The target is gamma-glutamylcyclotransferase from Gammaproteobacteria.

Target sequence: MYDSNATEQKLKSDYLFVYGTLRGTCESDAHKEYLRGADFVSPAKIRGKLYLVDYYPGLVLSETEHWALGEVYLIENEAQLHDLDVYEGCAKNSPQPHEYERRIVSAVLSSGENINAWAYIYKQDTSKFKLIESGDFLEK

Starting minibinder sequence: MTHAELTLLYTRERRLLNHLKYDREAEIRRAGGPDAAEELRRLKERADRARAALEAEYWEEAPRVLAEERRAAGQ

Structure prediction before any mutation:
């Protein structure tokens, strides 16, 4: 349940936006392992830039007109979200510094509706990485 | 190498090991065949050993690197 006057840091969500190797369309077993039991909701996009960090992308939130394309899932429970944090290396006990931080973002669903969803935001310098101009990791 | 650099290198190498495992699993499943289950089991064992070795190296080195970095910074 969301508090209408909460800051971004206080917001919570049952939804997760994924834009890289966890997308259902990436044909990898990582999706089956970490999003098992989660329900696909919609294709979606958020305002931000995708960078090709290596074989995987990093998302940086941006006020520009860039869009990052992805998918929204309804997360089954907090244990699933914790396992995702471990997978992404940003759980509380993961070694620091973390490559990603989990934050609430505003995702635009294919319907045009906005929802608040968790997303893994890249926290390290991206100046040496290639911008994925399409905003779509599958069109890099 | 700083402690931050070592930690990020470890994180990225761990991601690479996972990626290679998942890619190979997908290949084995697509190809199918009578040996697929055994191949998947062997892959998991190999991947687990590689990950454990990587973790052992990191945890052996990281505290020492951090302590030396703090000492050099006068902290």
């Amino acid at each position: 349940m969301y508090d209408s006057n909460a800051t971004e840091q206080k917001l919570k969500s049952d939804y997760l936006f994924v834009y890289g190797t966890l997308r259902g369309t990436c044909e990898s077993d990582a999706h089956k392992e970490y999003l098992r039991g989660a329900d696909f909701v919609s294709p979606a996009k958020i305002r931000g830039k995708l960078y090709l960090v290596d074989y995987y992308p990093g998302l940086v939130l941006s006020e520009t007109e860039h869009w990052a394309l992805g998918e929204v899932y309804l997360i089954e429970n907090e244990a699933q979200l914790h396992d995702l944090d471990v997978y992404e290396g940003c759980a509380k006990n993961s070694p620091q510094p973390h490559e990603y931080e989990r934050r609430i973002v505003s995702a635009v669903l294919s319907s045009g509706e906005n929802i608040n969803a968790w997303a893994y935001i890249y926290k390290q310098d991206t100046s040496k990485f290639k911008l994925i101009e399409s905003g779509d990791f599958l069109e890099k | 190498m700083t402690h931050a650099e070592l930690t990020l290198l470890y994180t990225r190498e761990r991601r690479l090991l996972n990626h290679l495992k998942y890619d190979r699993e997908a290949e084995i499943r697509r190809a199918g065949g009578p040996d697929a289950a055994e191949e998947l089991r062997r892959l998991k064992e190999r991947a687990d050993r590689a990950r454990a070795a990587l973790e052992a190296e990191y945890w052996e080195e990281a505290p020492r690197v951090l302590a030396e970095e703090r000492r050099a910074a006068g902290q």

All structures and binding outcomes described here are computed predictions, and none has been measured in the laboratory.

## Mutant 1: A4Y

The substitution A4Y is predicted to be harmful. In the parent, meaning the best design so far, A4 lies in the binder's first helix and rests against target P97. The mutant cannot be placed on the target with confidence, so the contacts of Y4 are unknown. A reasonable inference is that the space beside the proline suits a methyl group better than a bulky aromatic ring.

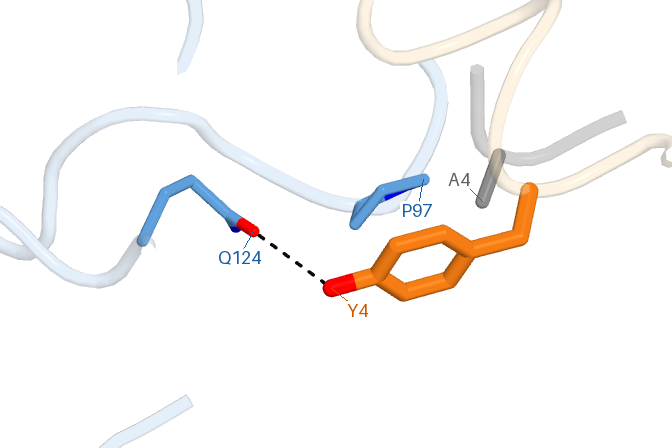
A4Y is shown near target P97 and Q124, with the old side chain in gray, the new one in orange and the target's residues in blue. Throughout, dashed lines are the polar contacts of just the one model drawn; the text goes by what most predictions agree on, which may be fewer bonds.

## Mutant 2: Y10N/N18T/Y22F/R29Q

Together, Y10N/N18T/Y22F/R29Q are predicted to be very harmful. All four lie in the first helix. In the parent, Y10 grazes target P95 and N18 grazes target Y87. Binder Y22 lies against target D29 and A30 and hydrogen bonds to E33, while binder R29 forms a salt bridge with target D29, despite the like charge of target K32 nearby.

The mutant has no reliable binding mode. Phenylalanine lacks the tyrosine hydroxyl and glutamine lacks the arginine charge, so weaker pairing with these acidic target residues is plausible, but no single substitution can be blamed.

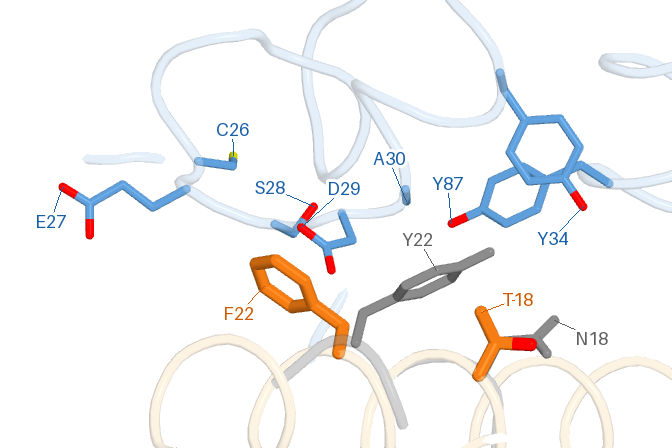
Y22F and N18T, laid onto the parent's pose, are shown with target residues including D29, A30, Y34 and Y87.

## Mutant 3: R15K

R15K keeps a positive charge, yet it is predicted to be harmful. Binder R15, in the first helix, lies against target Y56 and Y100, forms salt bridges with E88 and E99, and hydrogen bonds to the backbone of E88. Its own backbone hydrogen bonds to target Y55.

With lysine, the binder's placement becomes uncertain. Charge alone is apparently not enough here. The flat guanidinium group of arginine can donate hydrogen bonds in several directions while lying against aromatic rings, which a lysine amine probably cannot match.

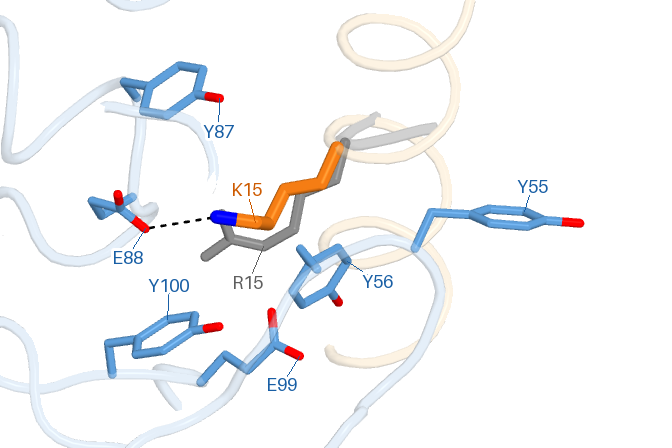
R15K is shown among target Y55, Y56, Y87, E88, E99 and Y100.

## Mutant 4: L8E/A26E/R46E/W59R

The combination L8E/A26E/R46E/W59R is predicted to do great harm. In the parent's first helix, L8 nestles against target P97, E99 and Q124, and A26 just reaches target E27. In the second helix, R46 makes no lasting contact with the target, and W59 rests on target P95.

No trustworthy complex emerges for the mutant. The glutamates at binder positions 8 and 26 would each sit near a target glutamate, and W59R puts a charge against a nonpolar proline ring. Any of these could contribute to the loss.

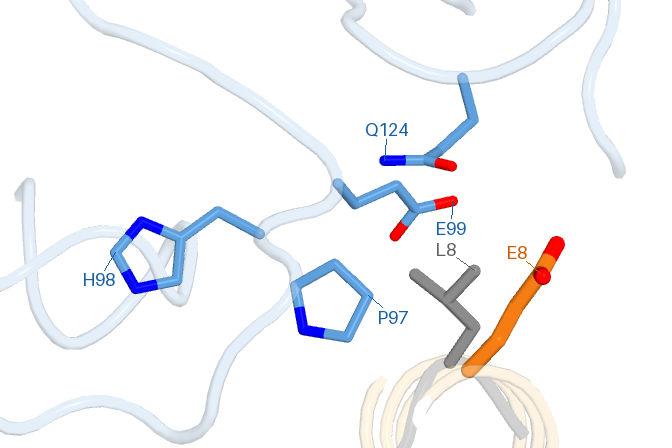
L8E, laid onto the parent's pose, is shown beside target P97, H98, E99 and Q124.

## Mutant 5: A4M

A harmful effect is predicted for A4M. Methionine is nonpolar and flexible, so it might seem able to extend the contact between binder A4 and target P97, but the mutant finds no dependable position on the target. Since both an aromatic ring and a pliable chain fare worse than alanine, size is the likeliest problem.

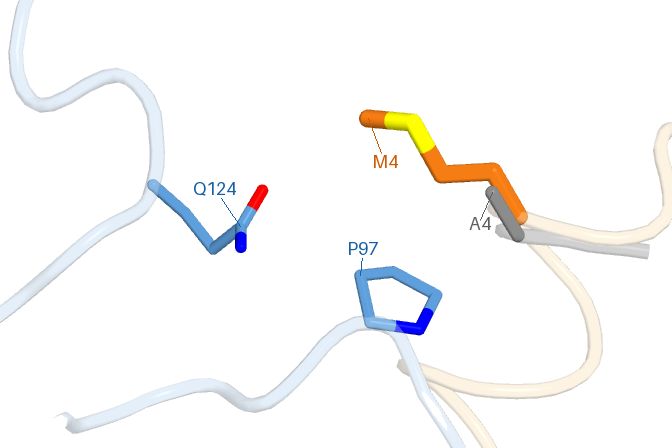
A4M is shown next to target P97 and Q124.

## Mutant 6: H19F

Replacing histidine with phenylalanine in H19F is predicted to be harmful. Binder H19, in the first helix, leans against target Y55. Phenylalanine could in principle make a similar contact between rings, but the modelled complex is too uncertain to show one. The smaller size or the polarity of histidine may matter, though the contacts do not settle the question.

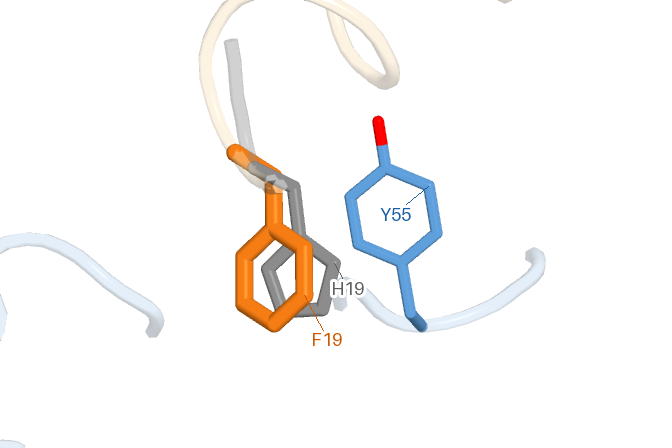
H19F is shown beside target Y55.

## Mutant 7: Y58F

Y58F removes only a hydroxyl group and is predicted to be harmful. Binder Y58 reaches from the second helix to touch target P95, and with F58 the binder is no longer confidently docked. The parent shows no hydrogen bond from Y58 to the target, so the contacts leave this result unexplained.

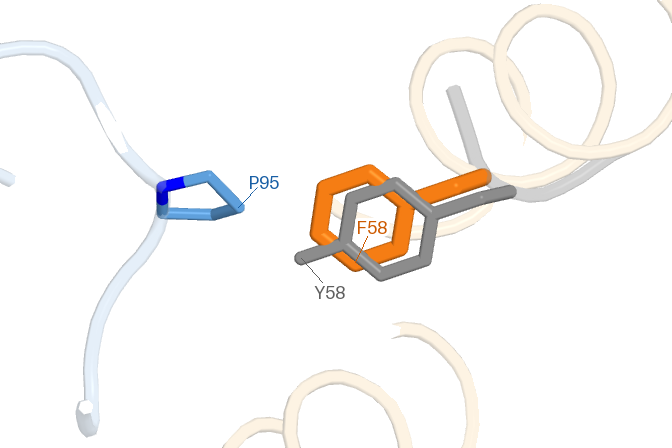
Y58F is shown with target P95.

## Mutant 8: T7S

The small change T7S is predicted to be strongly harmful. Binder T7, in the first helix, fits against the target loop formed by P95, Q96 and P97. Serine retains the hydroxyl but lacks the methyl group, and the mutant has no well-defined position on the target. That methyl probably fills a small space against this proline-rich loop.

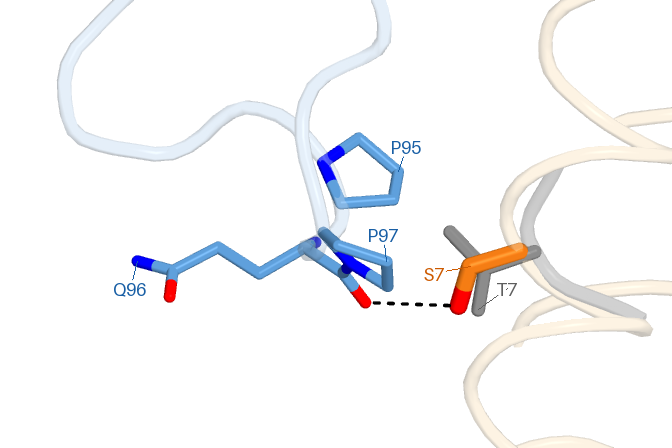
T7S is shown against target P95, Q96 and P97.

## Mutant 9: W59Y

W59Y is predicted to be very helpful. In the parent, the large indole of binder W59 lies against target P95, whereas the smaller Y59 only brushes it. Less contact thus accompanies a much better outcome, and the contacts alone do not explain why. Tyrosine may fit more easily at this edge of the interface, or may help the second helix settle against the first. This mutant becomes the parent.

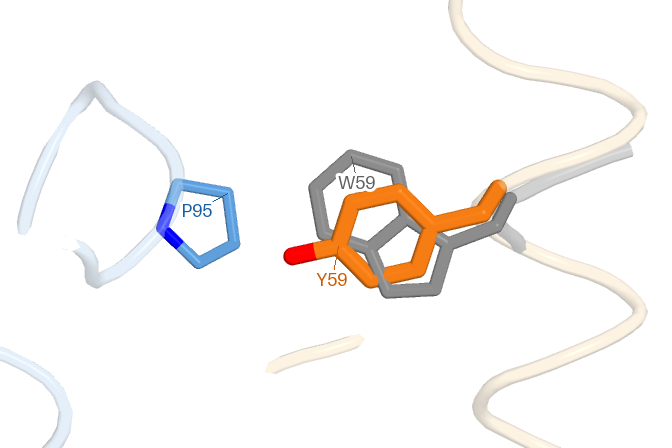
W59Y is shown near target P95.

## Mutant 10: T7H

On the new parent, T7H is predicted to be severely harmful. Histidine puts a ring where binder T7 fits against target P95, Q96 and P97, and the binding mode becomes unreliable. Taken with T7S, this suggests a site with a strict preference for shape, which serine underfills and histidine overfills.

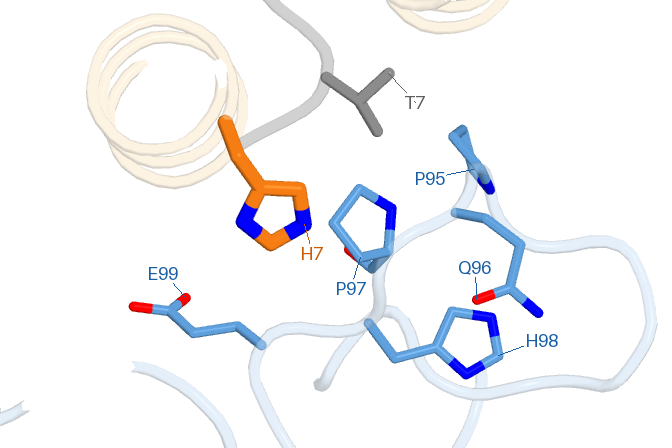
T7H is shown beside the target segment from P95 to E99.

## Mutant 11: L9A/K21Y/D23T/A37E

As a group, L9A/K21Y/D23T/A37E are predicted to be helpful. Positions 9, 21 and 23 are in the first helix and position 37 is in the second. Of the old residues, only K21 reaches the target, with a glancing contact to E33, and none of the new ones touches it consistently.

The interface instead changes at binder Y22, which trades its hydrogen bond to target E33 for one to Y34 and gains contact with target Y87. Substitutions on either side of Y22 may let it settle among these aromatic residues, although the benefit cannot be assigned to any one change. All four are carried forward in the new parent.

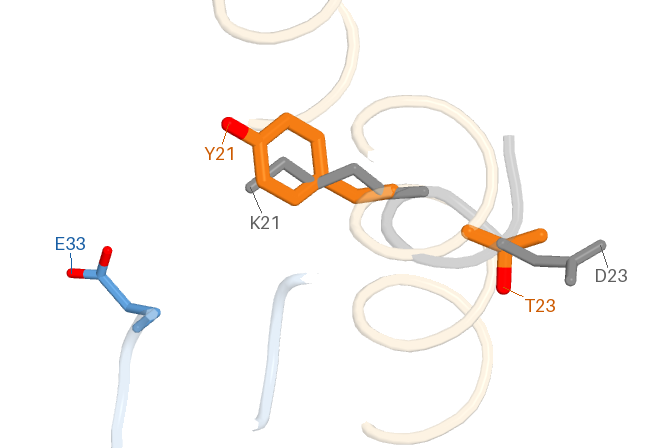
K21Y and D23T are shown with target E33.

## Mutant 12: R14P

The prediction for R14P is that it is highly harmful. Binder R14 hydrogen bonds to the backbone of target V86 and Y87, at the end of a target helix, where exposed carbonyl groups make good partners for arginine. Proline cannot donate these bonds, and it also tends to distort a helix when placed in the middle. Either effect could explain why the mutant cannot be reliably positioned.

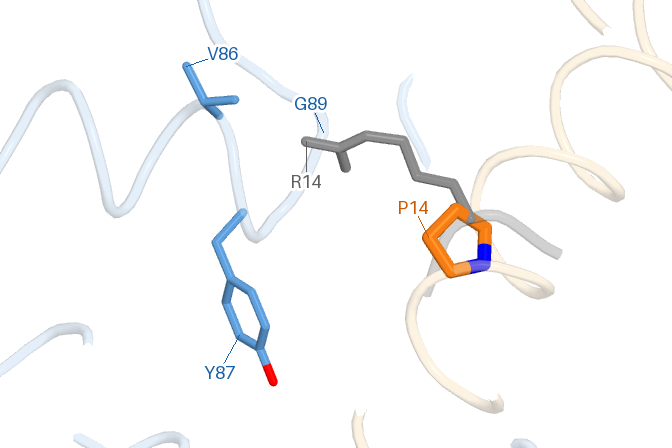
R14P is shown near target V86, Y87 and G89.

## Mutant 13: E25R

The charge reversal E25R is predicted to be helpful. In the parent, E25 of the first helix presses against target D29, bringing negative charges together. R25 keeps that contact and forms salt bridges with target D29 and E33. The gain most likely comes from turning repulsion into attraction at this acidic patch. This mutant is now the parent.

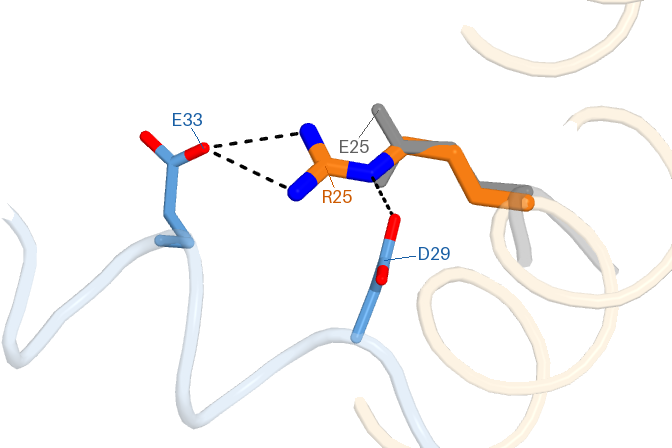
E25R is shown with target D29 and E33.

## Mutant 14: R15V/L16F/Y22R/Y59M

Great harm is predicted for R15V/L16F/Y22R/Y59M. In the parent, R15 bridges target E88 and E99, L16 touches target Y55 and bonds to it through the binder backbone, and Y59 skims target P95. Binder Y22 now lies against target D29, A30, E33, Y34 and Y87, with a hydrogen bond to Y34 and another between its backbone and that of D29.

The mutant's placement is unresolved. Valine cannot reproduce the salt bridges of R15, and arginine is unlikely to fit as Y22 does, even with acidic residues nearby. Both are plausible causes, but the effects of the four substitutions cannot be separated.

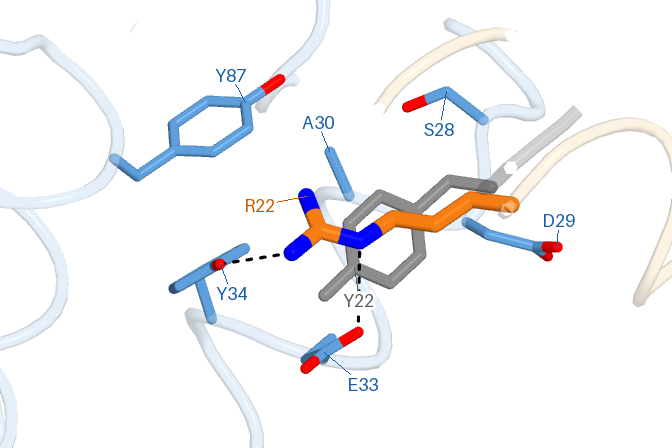
Y22R is shown among target S28, D29, A30, E33, Y34 and Y87.

## Mutant 15: L8E

On its own, L8E is predicted to be very harmful. The parent's L8 lies against target P97, E99 and Q124, while the E8 mutant yields no credible complex. Glutamate probably both spoils a nonpolar contact and repels target E99. This substitution could have been enough to account for the loss in mutant 4, although that mutant had a different parent and its other changes may also have hurt.

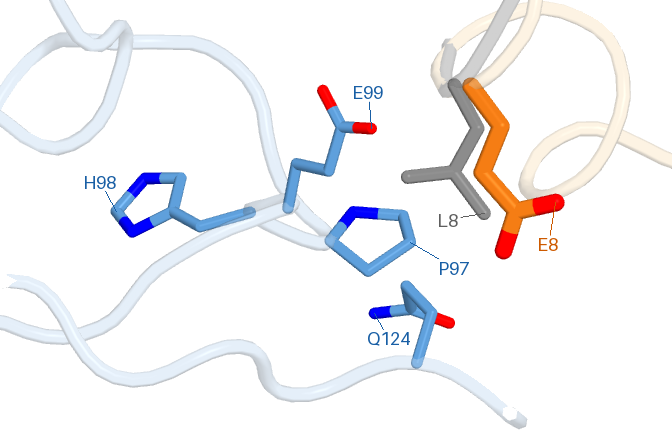
L8E, laid onto the parent's pose, is shown with target P97, H98, E99 and Q124.

## Mutant 16: R64K

R64K is predicted to be harmless, with no clear gain either. Neither arginine nor lysine at this position in the binder's second helix makes sustained contact with the target. The same exchange is costly at position 15, which illustrates that how conservative a substitution is depends on its surroundings. The parent is retained.

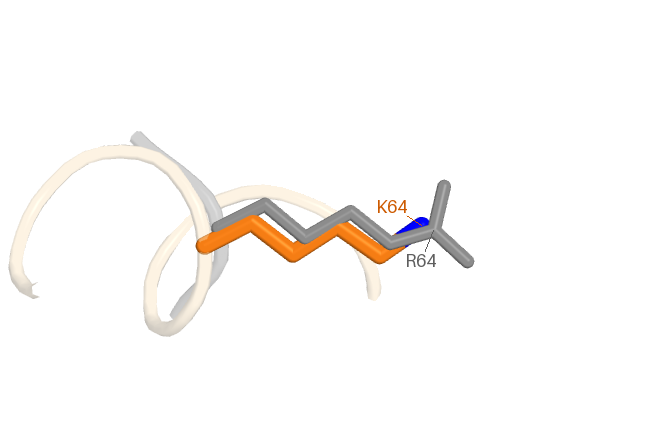
R64K is shown with no target residue close enough to be drawn.

## Mutant 17: L17I

The predicted effect of L17I is neutral. Although binder position 17 lies in the first helix between interface residues, neither leucine nor isoleucine engages the target steadily. The two are similar in size and hydrophobicity, which presumably makes the exchange easy to accommodate. The parent keeps L17.

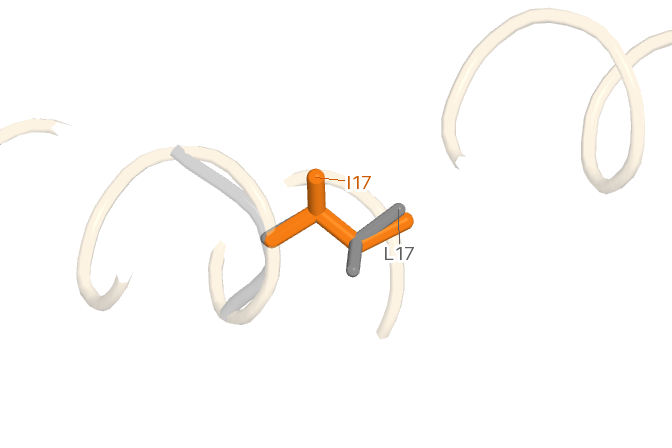
L17I is shown without target residues, since none lies close enough.

## Mutant 18: Y10V

Y10V is predicted to be harmful. In the current parent, binder Y10 rests against target P95, and the shorter valine loses this contact. Elsewhere, binder R14 loses its hydrogen bond to the backbone of target V86, while binder A26 gains contact with target S28. These changes suggest that the helix shifts a little once the aromatic ring no longer supports it against the proline.

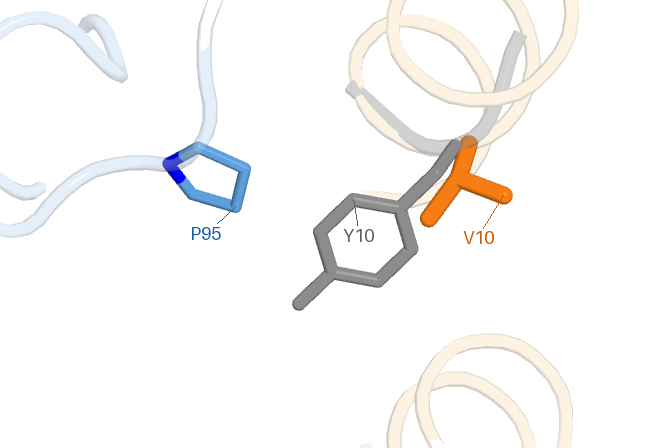
Y10V is shown near target P95.

## Mutant 19: R15L

R15L is predicted to be strongly harmful. Binder L15 retains the backbone hydrogen bond to target Y55 and the contact with Y56. It loses the contact with target Y100, the hydrogen bond to the E88 backbone and the salt bridges with E88 and E99. Leucine thus mimics only the nonpolar stem of arginine. Together with the lysine result, this implies that the site needs the reach and shape of the guanidinium group as well as its charge.

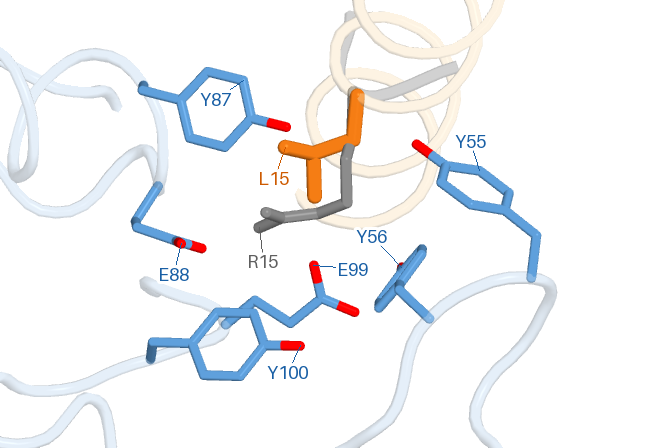
R15L is shown among target Y55, Y56, Y87, E88, E99 and Y100.

## The final design

The best design is mutant 13, which carries L9A/K21Y/D23T/E25R/A37E/W59Y relative to the start. It is predicted to be a far better binder than the starting design, and its interface is modelled with confidence.

Final sequence: MTHAELTLAYTRERRLLNHLYYTRRAEIRRAGGPDAEEELRRLKERADRARAALEAEYYEEAPRVLAEERRAAGQ

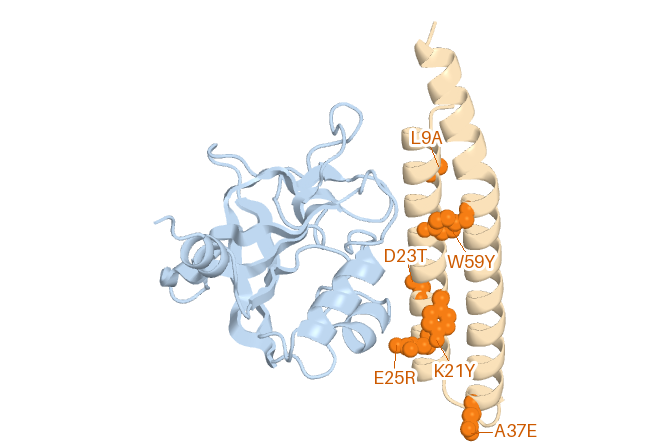
The whole final complex is shown with the target in pale blue, the binder in pale orange and the side chains that differ from the start as orange spheres.

## What this target wants from a binder

The predictions favor a binder whose first helix carries most of the interface, with arginine at position 15 bridging target E88 and E99 beside Y56 and Y100. Lysine and leucine are both poor replacements. Binder R14 bonds to the backbone of target V86 and Y87, and proline should be avoided there. Binder R12 pairs with target E99 and Y122, though its importance is untested. Beside target Y55, binder L16 and H19 make contact, and histidine is preferred to phenylalanine at 19.

Along the target loop from P95 to P97, the predictions favor a close fit: a small alanine at binder position 4, threonine at 7, nonpolar leucine at 8, and tyrosines at 10 and 58. Tyrosine also does much better than tryptophan at 59, despite touching the target less. Extra bulk at 4 or 7, a smaller side chain at 7 or 10, and a negative charge at 8 are all disfavored.

At the other end of the interface, the predictions favor positive charge facing target D29 and E33, supplied by binder R25 and supported by R29, so glutamate at 25 is best avoided. Binder Y22 sits against target Y34 and Y87 and appears worth keeping, although it is never changed alone. Away from the target, positions 17 and 64 tolerate conservative substitutions, but within the interface even the removal of a methyl or hydroxyl group can weaken predicted binding.